The site considered here poses a mixed chemical problem. Exposed greasy and aromatic residues (F29, F32, Y75, L78, V80 and L82) lie among a crowd of acidic ones (E34, E53, E56, E57, E76, E77 and E98), with a few positive charges (R23, K39 and K117) between them. A binder must cover the nonpolar surface while matching each charge with its opposite. The target was 8-oxo-dGTP diphosphatase from Halodesulfovibrio, an enzyme of a class that clears oxidized nucleotides before they can enter DNA. The binder was a nanobody, whose three loops (CDR1, CDR2 and CDR3) make most of its contacts. All structures and all effects of sequence changes were inferred with a structure prediction model; none was measured. Residues are numbered sequentially along each chain.

Target sequence: MKKAITVVAGIVWDGERYLAARRPANAPFGGFWEFPGGKIEPGETPEAALVREFQEELDITPTEWKYWQTLTHEYEELIVTLLFFHITAFEGTLIPQEGHTVQWVMPHEACELDFLKADIPIVQALTTLA

Starting nanobody, the first parent sequence: QVQLVETGGGLVQAGGSLRLSCAASGNIISYLSVGWFRQAPGKQRELVAAISSDGITSYADSVKGRFTISRDNTKGSVYLQMNSLKPEDTAVYYCAAFWPLGFDDLIDYWGRGTQVTVSS

The I28F + Y31Q + I51R change was predicted to hurt binding relative to the parent sequence. In CDR1, binder Y31 had rested on target Y75 and E77 and hydrogen-bonded to E77. Q31 still lay against Y75, but its hydrogen bond now went to the backbone of E76. F28 gained contact with E77, which I28 had only grazed, while residue 51 in CDR2 stayed marginal near F29 either way. Nearby, N27 lost its hydrogen bonds to E76 and E77. Glutamine has no aromatic ring to offer Y75, which may have contributed, but the three mutations were not separated. The parent sequence was kept.

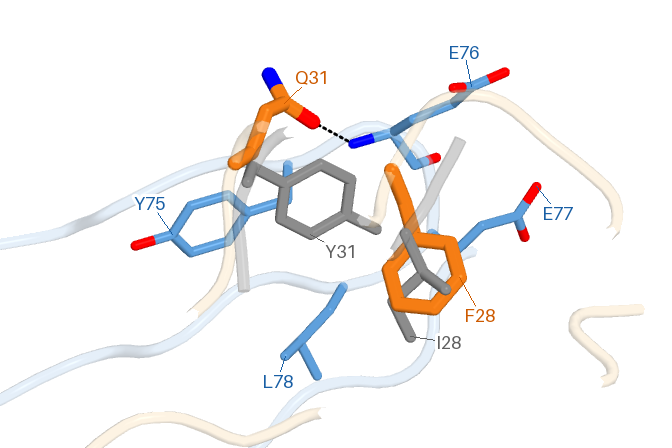
Close-up of Y31Q and I28F, with target residues Y75, E76, E77 and L78 drawn; old side chains are gray, new ones orange and the target's residues blue. Throughout, dashed lines are the polar contacts of just the one model drawn; a bond that most other predictions lack is treated as absent in the text.

The S33A + D54I + G102V mutation was predicted to compromise affinity for the target severely. In the parent sequence, S33 of CDR1 touched target F29, the backbone of G102 in CDR3 hydrogen-bonded to E34, and D54 of CDR2 sat at the margin near K117. None of the three new residues was placed with confidence, so their contacts could not be read. One plausible factor is that D54I removed a negative charge near the positive K117, although the mutant could not show which mutation mattered most. It was not carried forward.

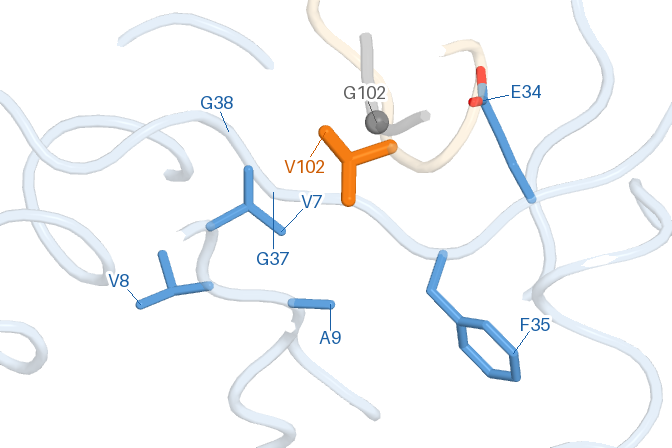
Close-up of G102V, with target residues V7, V8, A9, E34, F35, G37 and G38 drawn.

Mutant S33A + L106I + Y109G; target binding was predicted to be greatly diminished. A33 kept the contact with target F29. In CDR3, L106 had covered I5, V7 and K39, whereas I106 retained only a backbone hydrogen bond to K39. Y109 had brushed K3, and G109 made no steady contact. Y31 also lost its contacts with E77, while I28 gained some with E77 and L78. Glycine removed the whole aromatic side chain at position 109, a possible part of the loss, but the mutations came together and none could be singled out. The parent sequence stood.

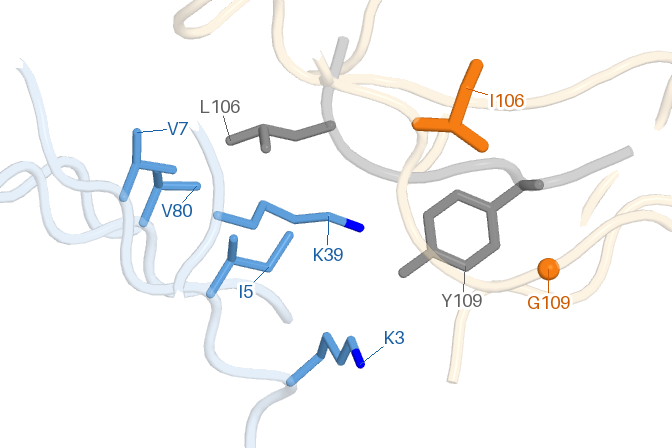
Close-up of L106I and Y109G, with target residues K3, I5, V7, K39 and V80 drawn.

For D54A alone, the predicted consequence for complex formation with the target was a large loss. D54 lies in CDR2, where it approached target K117 only marginally, and A54 was not placed with confidence. Alanine carries no charge to complement the lysine, which probably counted against it. Even so, so slight a contact in the parent sequence does not account for the size of the effect. D54 was retained.

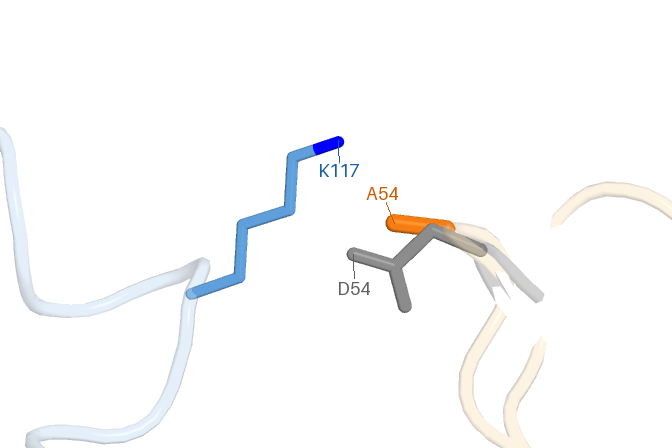
Close-up of D54A, with target residue K117 drawn.

The G26P + Y31V + S52G change was predicted to hurt binding. In CDR1, P26 gained contact with target E77, and V31 still touched Y75 but made none of the hydrogen bonds to E77 that Y31 had made. In CDR2, G52 merely grazed F29, where S52 had made a firmer contact. N27 again lost its hydrogen bonds to E76 and E77, while D54 moved into contact with K117. Valine's side chain cannot hydrogen-bond as tyrosine's can, which may explain part of the loss; the shares of the other two mutations remained unknown. The parent sequence was unchanged.

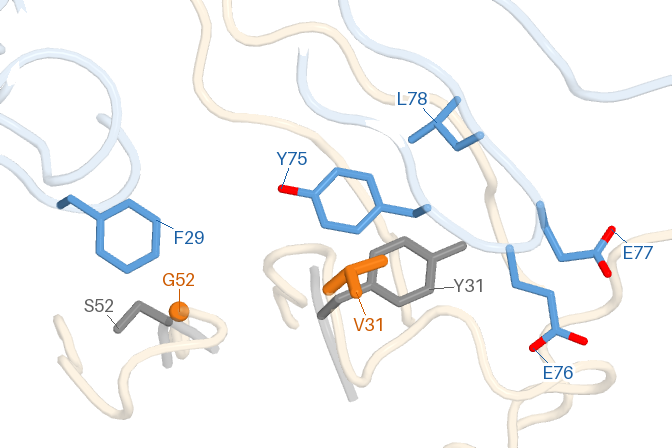
Close-up of Y31V and S52G, with target residues F29, Y75, E76, E77 and L78 drawn.

The D108F mutation was predicted to boost affinity for the target. D108, late in CDR3, had made no steady contact. F108 lay against target K3, I5 and L78, and its backbone hydrogen-bonded to K3. Around it, I28 reached E77, Y31 reached L78 and P100 reached L116, while N27 lost its hydrogen bond to E76, L101 left L82 and F103 left E34. The likeliest reason is that a large hydrophobic side chain suits I5 and L78 better than a charged one. As a single mutation, D108F earned the gain by itself, and it entered the parent sequence.

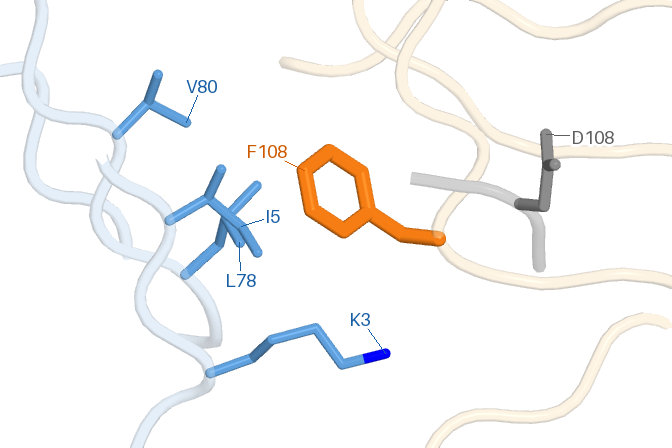
Close-up of D108F, with target residues K3, I5, L78 and V80 drawn.

Mutant P100R; target binding was predicted to be greatly diminished. In the new parent sequence, P100 of CDR3 rested on target F29 and L116. R100 kept L116 and formed salt bridges with E34 and D119, but it gave up F29 and sat close to R23. Elsewhere, D54 lost its salt bridge with K117, and the backbone of G102 lost its hydrogen bond to E34. Setting one positive charge beside another probably offset what the new salt bridges offered. P100 was kept.

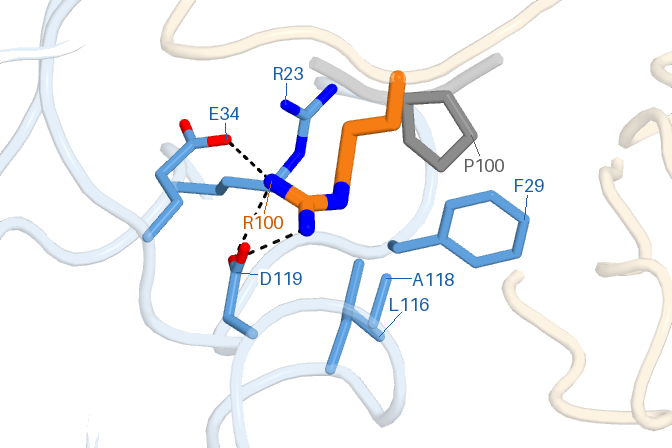
Close-up of P100R, with target residues R23, F29, E34, L116, A118 and D119 drawn.

For A50E + L101I + Y109E, the predicted consequence for complex formation was a large loss. In CDR2, E50 stayed against target P28 and F29, and its side chain hydrogen-bonded to the backbone of F29. S58, however, lost its own hydrogen bond to that backbone, and I56 lost contact with F32. In CDR3, I101 kept V7 and added L82, while E109 lost the slight contacts of Y109 with K3 and E77. A charged side chain is a poor match for nonpolar P28 and F29, which may have weighed on the result, though the three mutations were not tested apart. The parent sequence remained.

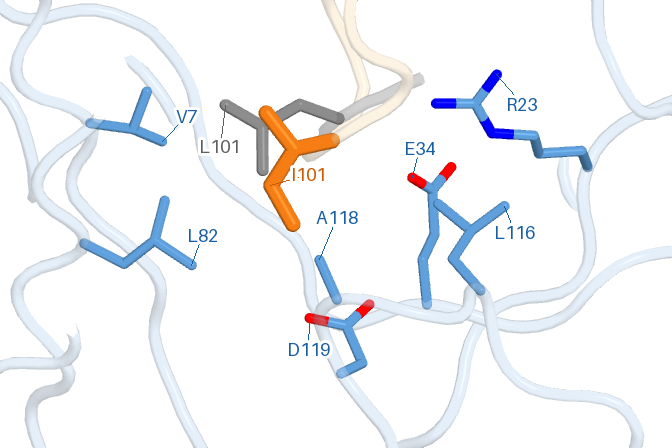
Close-up of L101I, with target residues V7, R23, E34, L82, L116, A118 and D119 drawn.

The A50F change was predicted to hurt binding badly. F50 touched the same two target residues as A50, P28 and F29. Its CDR neighbors fared differently: S33 and S58 both lost contact with F29, and S58 also lost its hydrogen bond to the F29 backbone. L101 and F103 gained L82 and E34, respectively. Phenylalanine is much larger than alanine, so it may have displaced those serines. A50 was retained.

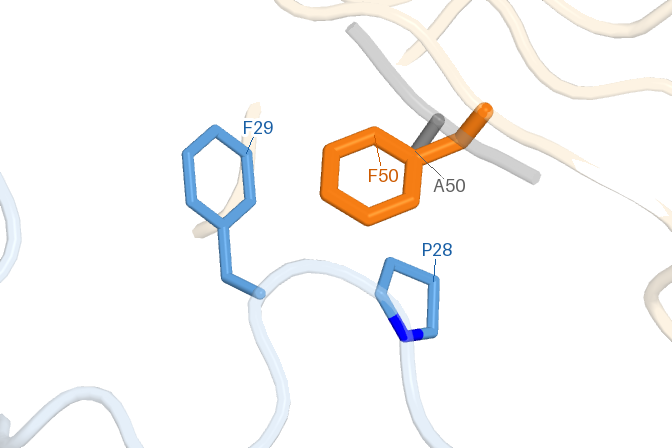
Close-up of A50F, with target residues P28 and F29 drawn.

The P100L + L101Y + F103L mutation was predicted to compromise affinity for the target severely. All three positions lie in CDR3. L100 only skimmed target F29 and lost L116. Y101 gave up V7 for a slight approach to E34. L103 touched E34 and P36 but lost A21, E57, L58, E98 and H100, all of which F103 had contacted. Tyrosine is bulkier and more polar than leucine, so it may have suited the surface at V7 less well, but the loss belonged to the combination. The parent sequence was not altered.

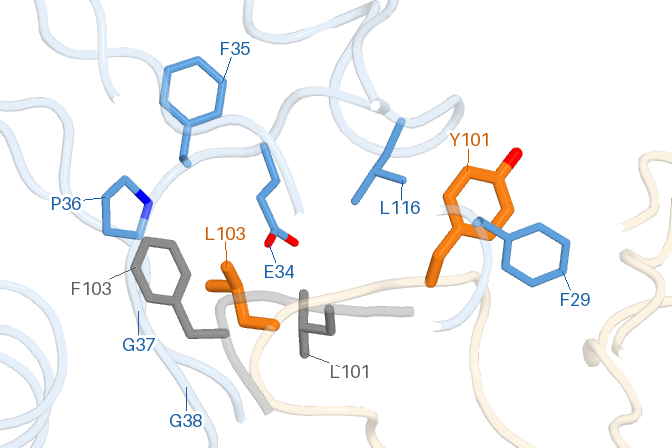
Close-up of F103L and L101Y, with target residues F29, E34, F35, P36, G37, G38 and L116 drawn.

Mutant I28L; target binding was predicted to be preserved, at about the level of the parent sequence. In CDR1, I28 had rested on target E77, whereas L28 only skimmed it. D54 also lost its salt bridge with K117, yet the prediction hardly moved. Isoleucine and leucine are alike in size and hydrophobicity, which fits the small effect. With no gain to justify the swap, I28 stayed.

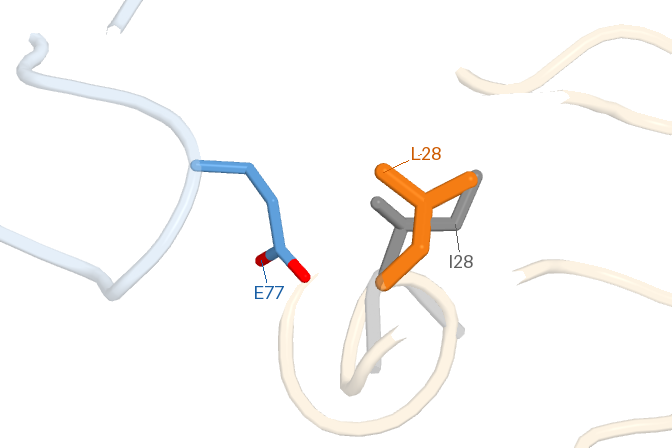
Close-up of I28L, with target residue E77 drawn.

For I28F + A50G + G102N, the predicted consequence for complex formation was a large loss. F28 replaced the side-chain contact with target E77 by a backbone hydrogen bond. G50 made no steady contact, where A50 had covered P28 and F29. N102 kept the backbone hydrogen bond to E34, touched V7 and G37, and added a side-chain hydrogen bond to the backbone of F35. Nevertheless, I56 lost F32 and S58 lost its hydrogen bond to F29. Glycine has no side chain with which to cover P28 and F29, a likely contributor, though the mutations were not separated. None was adopted.

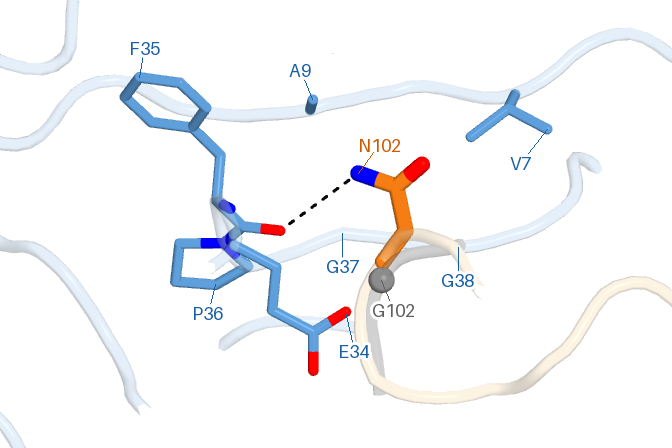
Close-up of G102N, with target residues V7, A9, E34, F35, P36, G37 and G38 drawn.

The Y31L change was predicted to hurt binding. L31 still lay against target Y75 but lost L78 and both hydrogen bonds to E77. Nearby contacts were reshuffled: L32 gained Y75, W99 exchanged Y75 for L82, I28 left E77 and F108 left K3. Leucine offers hydrophobic bulk but no hydrogen-bonding group, which plausibly explains the loss. Here the mutation stood alone, so the effect was its own. Y31 was kept.

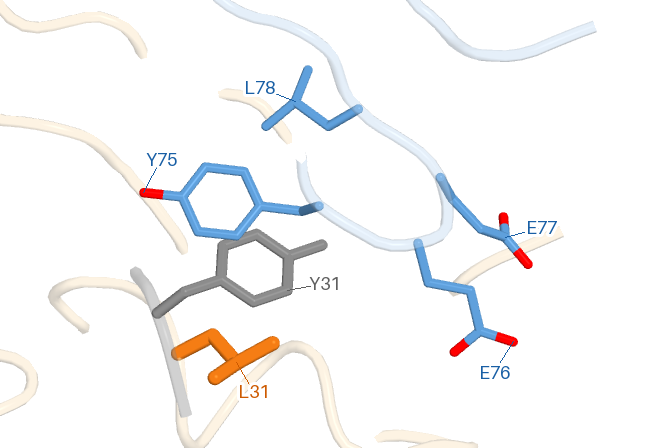
Close-up of Y31L, with target residues Y75, E76, E77 and L78 drawn.

The I28V + F103G + D104R mutation was predicted to boost affinity for the target. V28 held the contact with target E77. In CDR3, G103 only grazed a surface that F103 had covered broadly. D104 had sat near E53, E57 and E98, all of the same charge, whereas R104 formed a salt bridge with E98. L101 gained G38, and Y31 lost its hydrogen bond to the E77 backbone. Replacing a negative charge with a positive one among these glutamates is the most plausible source of the gain, but the mutant did not isolate it. All three mutations joined the parent sequence.

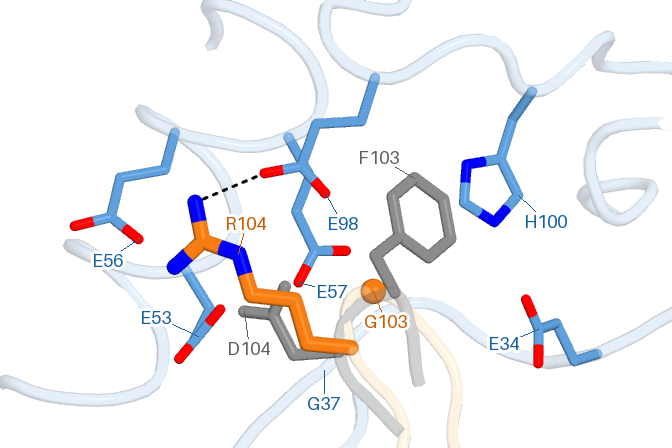
Close-up of F103G and D104R, with target residues E34, G37, E53, E56, E57, E98 and H100 drawn.

Mutant W99L + G103F + L106I; target binding was predicted to be enhanced. The second mutation restored the original phenylalanine. F103 again covered target A21, E34, P36, E57, L58, E98 and H100, with a backbone-to-backbone hydrogen bond to G37. L99 only skimmed L78 and V80, where W99 had contacted H73, Y75 and V80. I106 kept the contacts of L106 with I5 and K39. R104 added a salt bridge with E53, and Y31 regained its hydrogen bond to the E77 backbone. Phenylalanine offers a large nonpolar surface that glycine lacks, a probable contributor, although the three were never tested apart. All were carried forward.

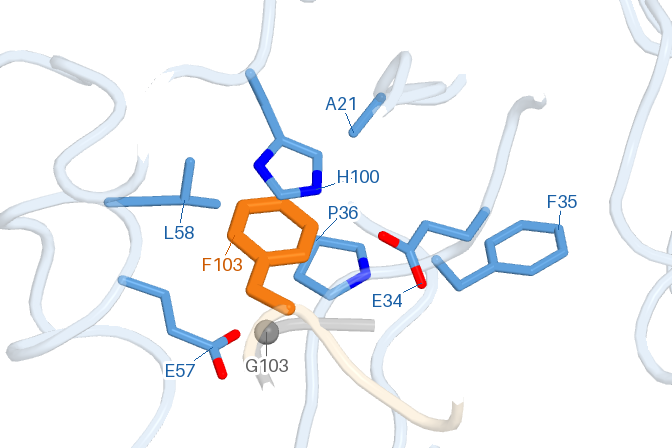
Close-up of G103F, with target residues A21, E34, F35, P36, E57, L58 and H100 drawn.

For Y31F + S33I + L101F, the predicted consequence for complex formation was a large loss. F31 kept target Y75 but lost L78 and the hydrogen bond to the E77 backbone. I33 still touched F29, and F101 reached V80 and L82 as well as V7. Against these gains, V2 lost E77, A50 lost P28 and I56 lost F32. Phenylalanine lacks the hydroxyl group of tyrosine, which may account for part of the loss, but no single mutation could be blamed. The parent sequence was retained.

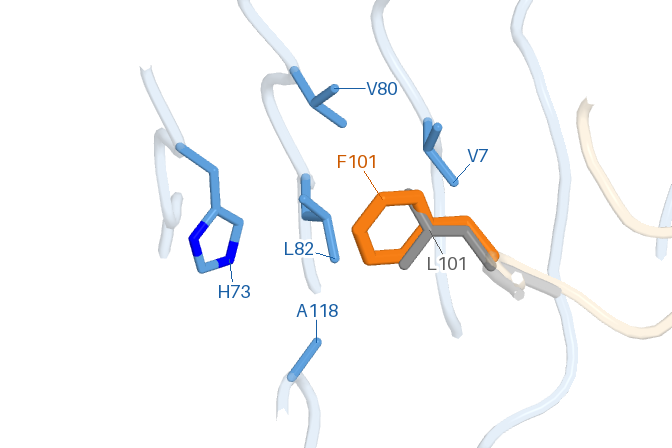
Close-up of L101F, with target residues V7, H73, V80, L82 and A118 drawn.

The best design overall was therefore the parent sequence containing I28V, W99L, D104R, L106I and D108F. Its predicted binding was far better than that of the starting nanobody; whether it binds in reality is unknown.

Best design: QVQLVETGGGLVQAGGSLRLSCAASGNVISYLSVGWFRQAPGKQRELVAAISSDGITSYADSVKGRFTISRDNTKGSVYLQMNSLKPEDTAVYYCAAFLPLGFRDIIFYWGRGTQVTVSS

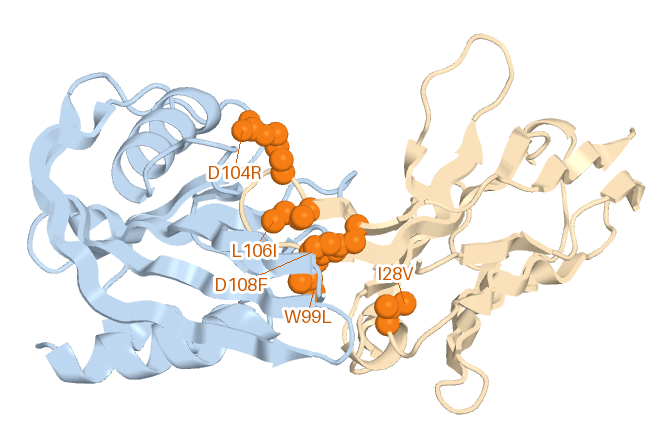
The whole final complex, with the target pale blue, the binder pale orange and the side chains that differ from the start shown as orange spheres.

Taken together, the predictions favored a binder that places specific side chains at a few positions on this target. At position 31 they favored tyrosine, which combines contact with target Y75 and hydrogen bonding to E77: leucine was worse alone, and glutamine, valine and phenylalanine appeared only in losing combinations. At position 50 they favored alanine, small but not absent, against P28 and F29: phenylalanine was far worse alone, and glycine and glutamate fell in losing combinations. Aspartate at 54, near K117, and proline at 100, against F29 and L116, were each supported by a large predicted loss from a single replacement.

Phenylalanine at 108, over I5 and L78, was the one gain assigned to a single mutation. Arginine at 104, facing E53, E56 and E98, was favored with less certainty, since it arrived with other changes. So was phenylalanine at 103, because glycine there had also been part of an improved mutant. Leucine at 101 survived every replacement tried, but only in combinations. Position 28 tolerated leucine and position 106 accepted isoleucine in the best design, so neither seemed to demand one exact side chain.

The predictions advised against a positive charge beside R23, a negative one among E53, E57 and E98, and a bulky side chain at position 50. They also showed that added contacts alone did not guarantee better predicted binding.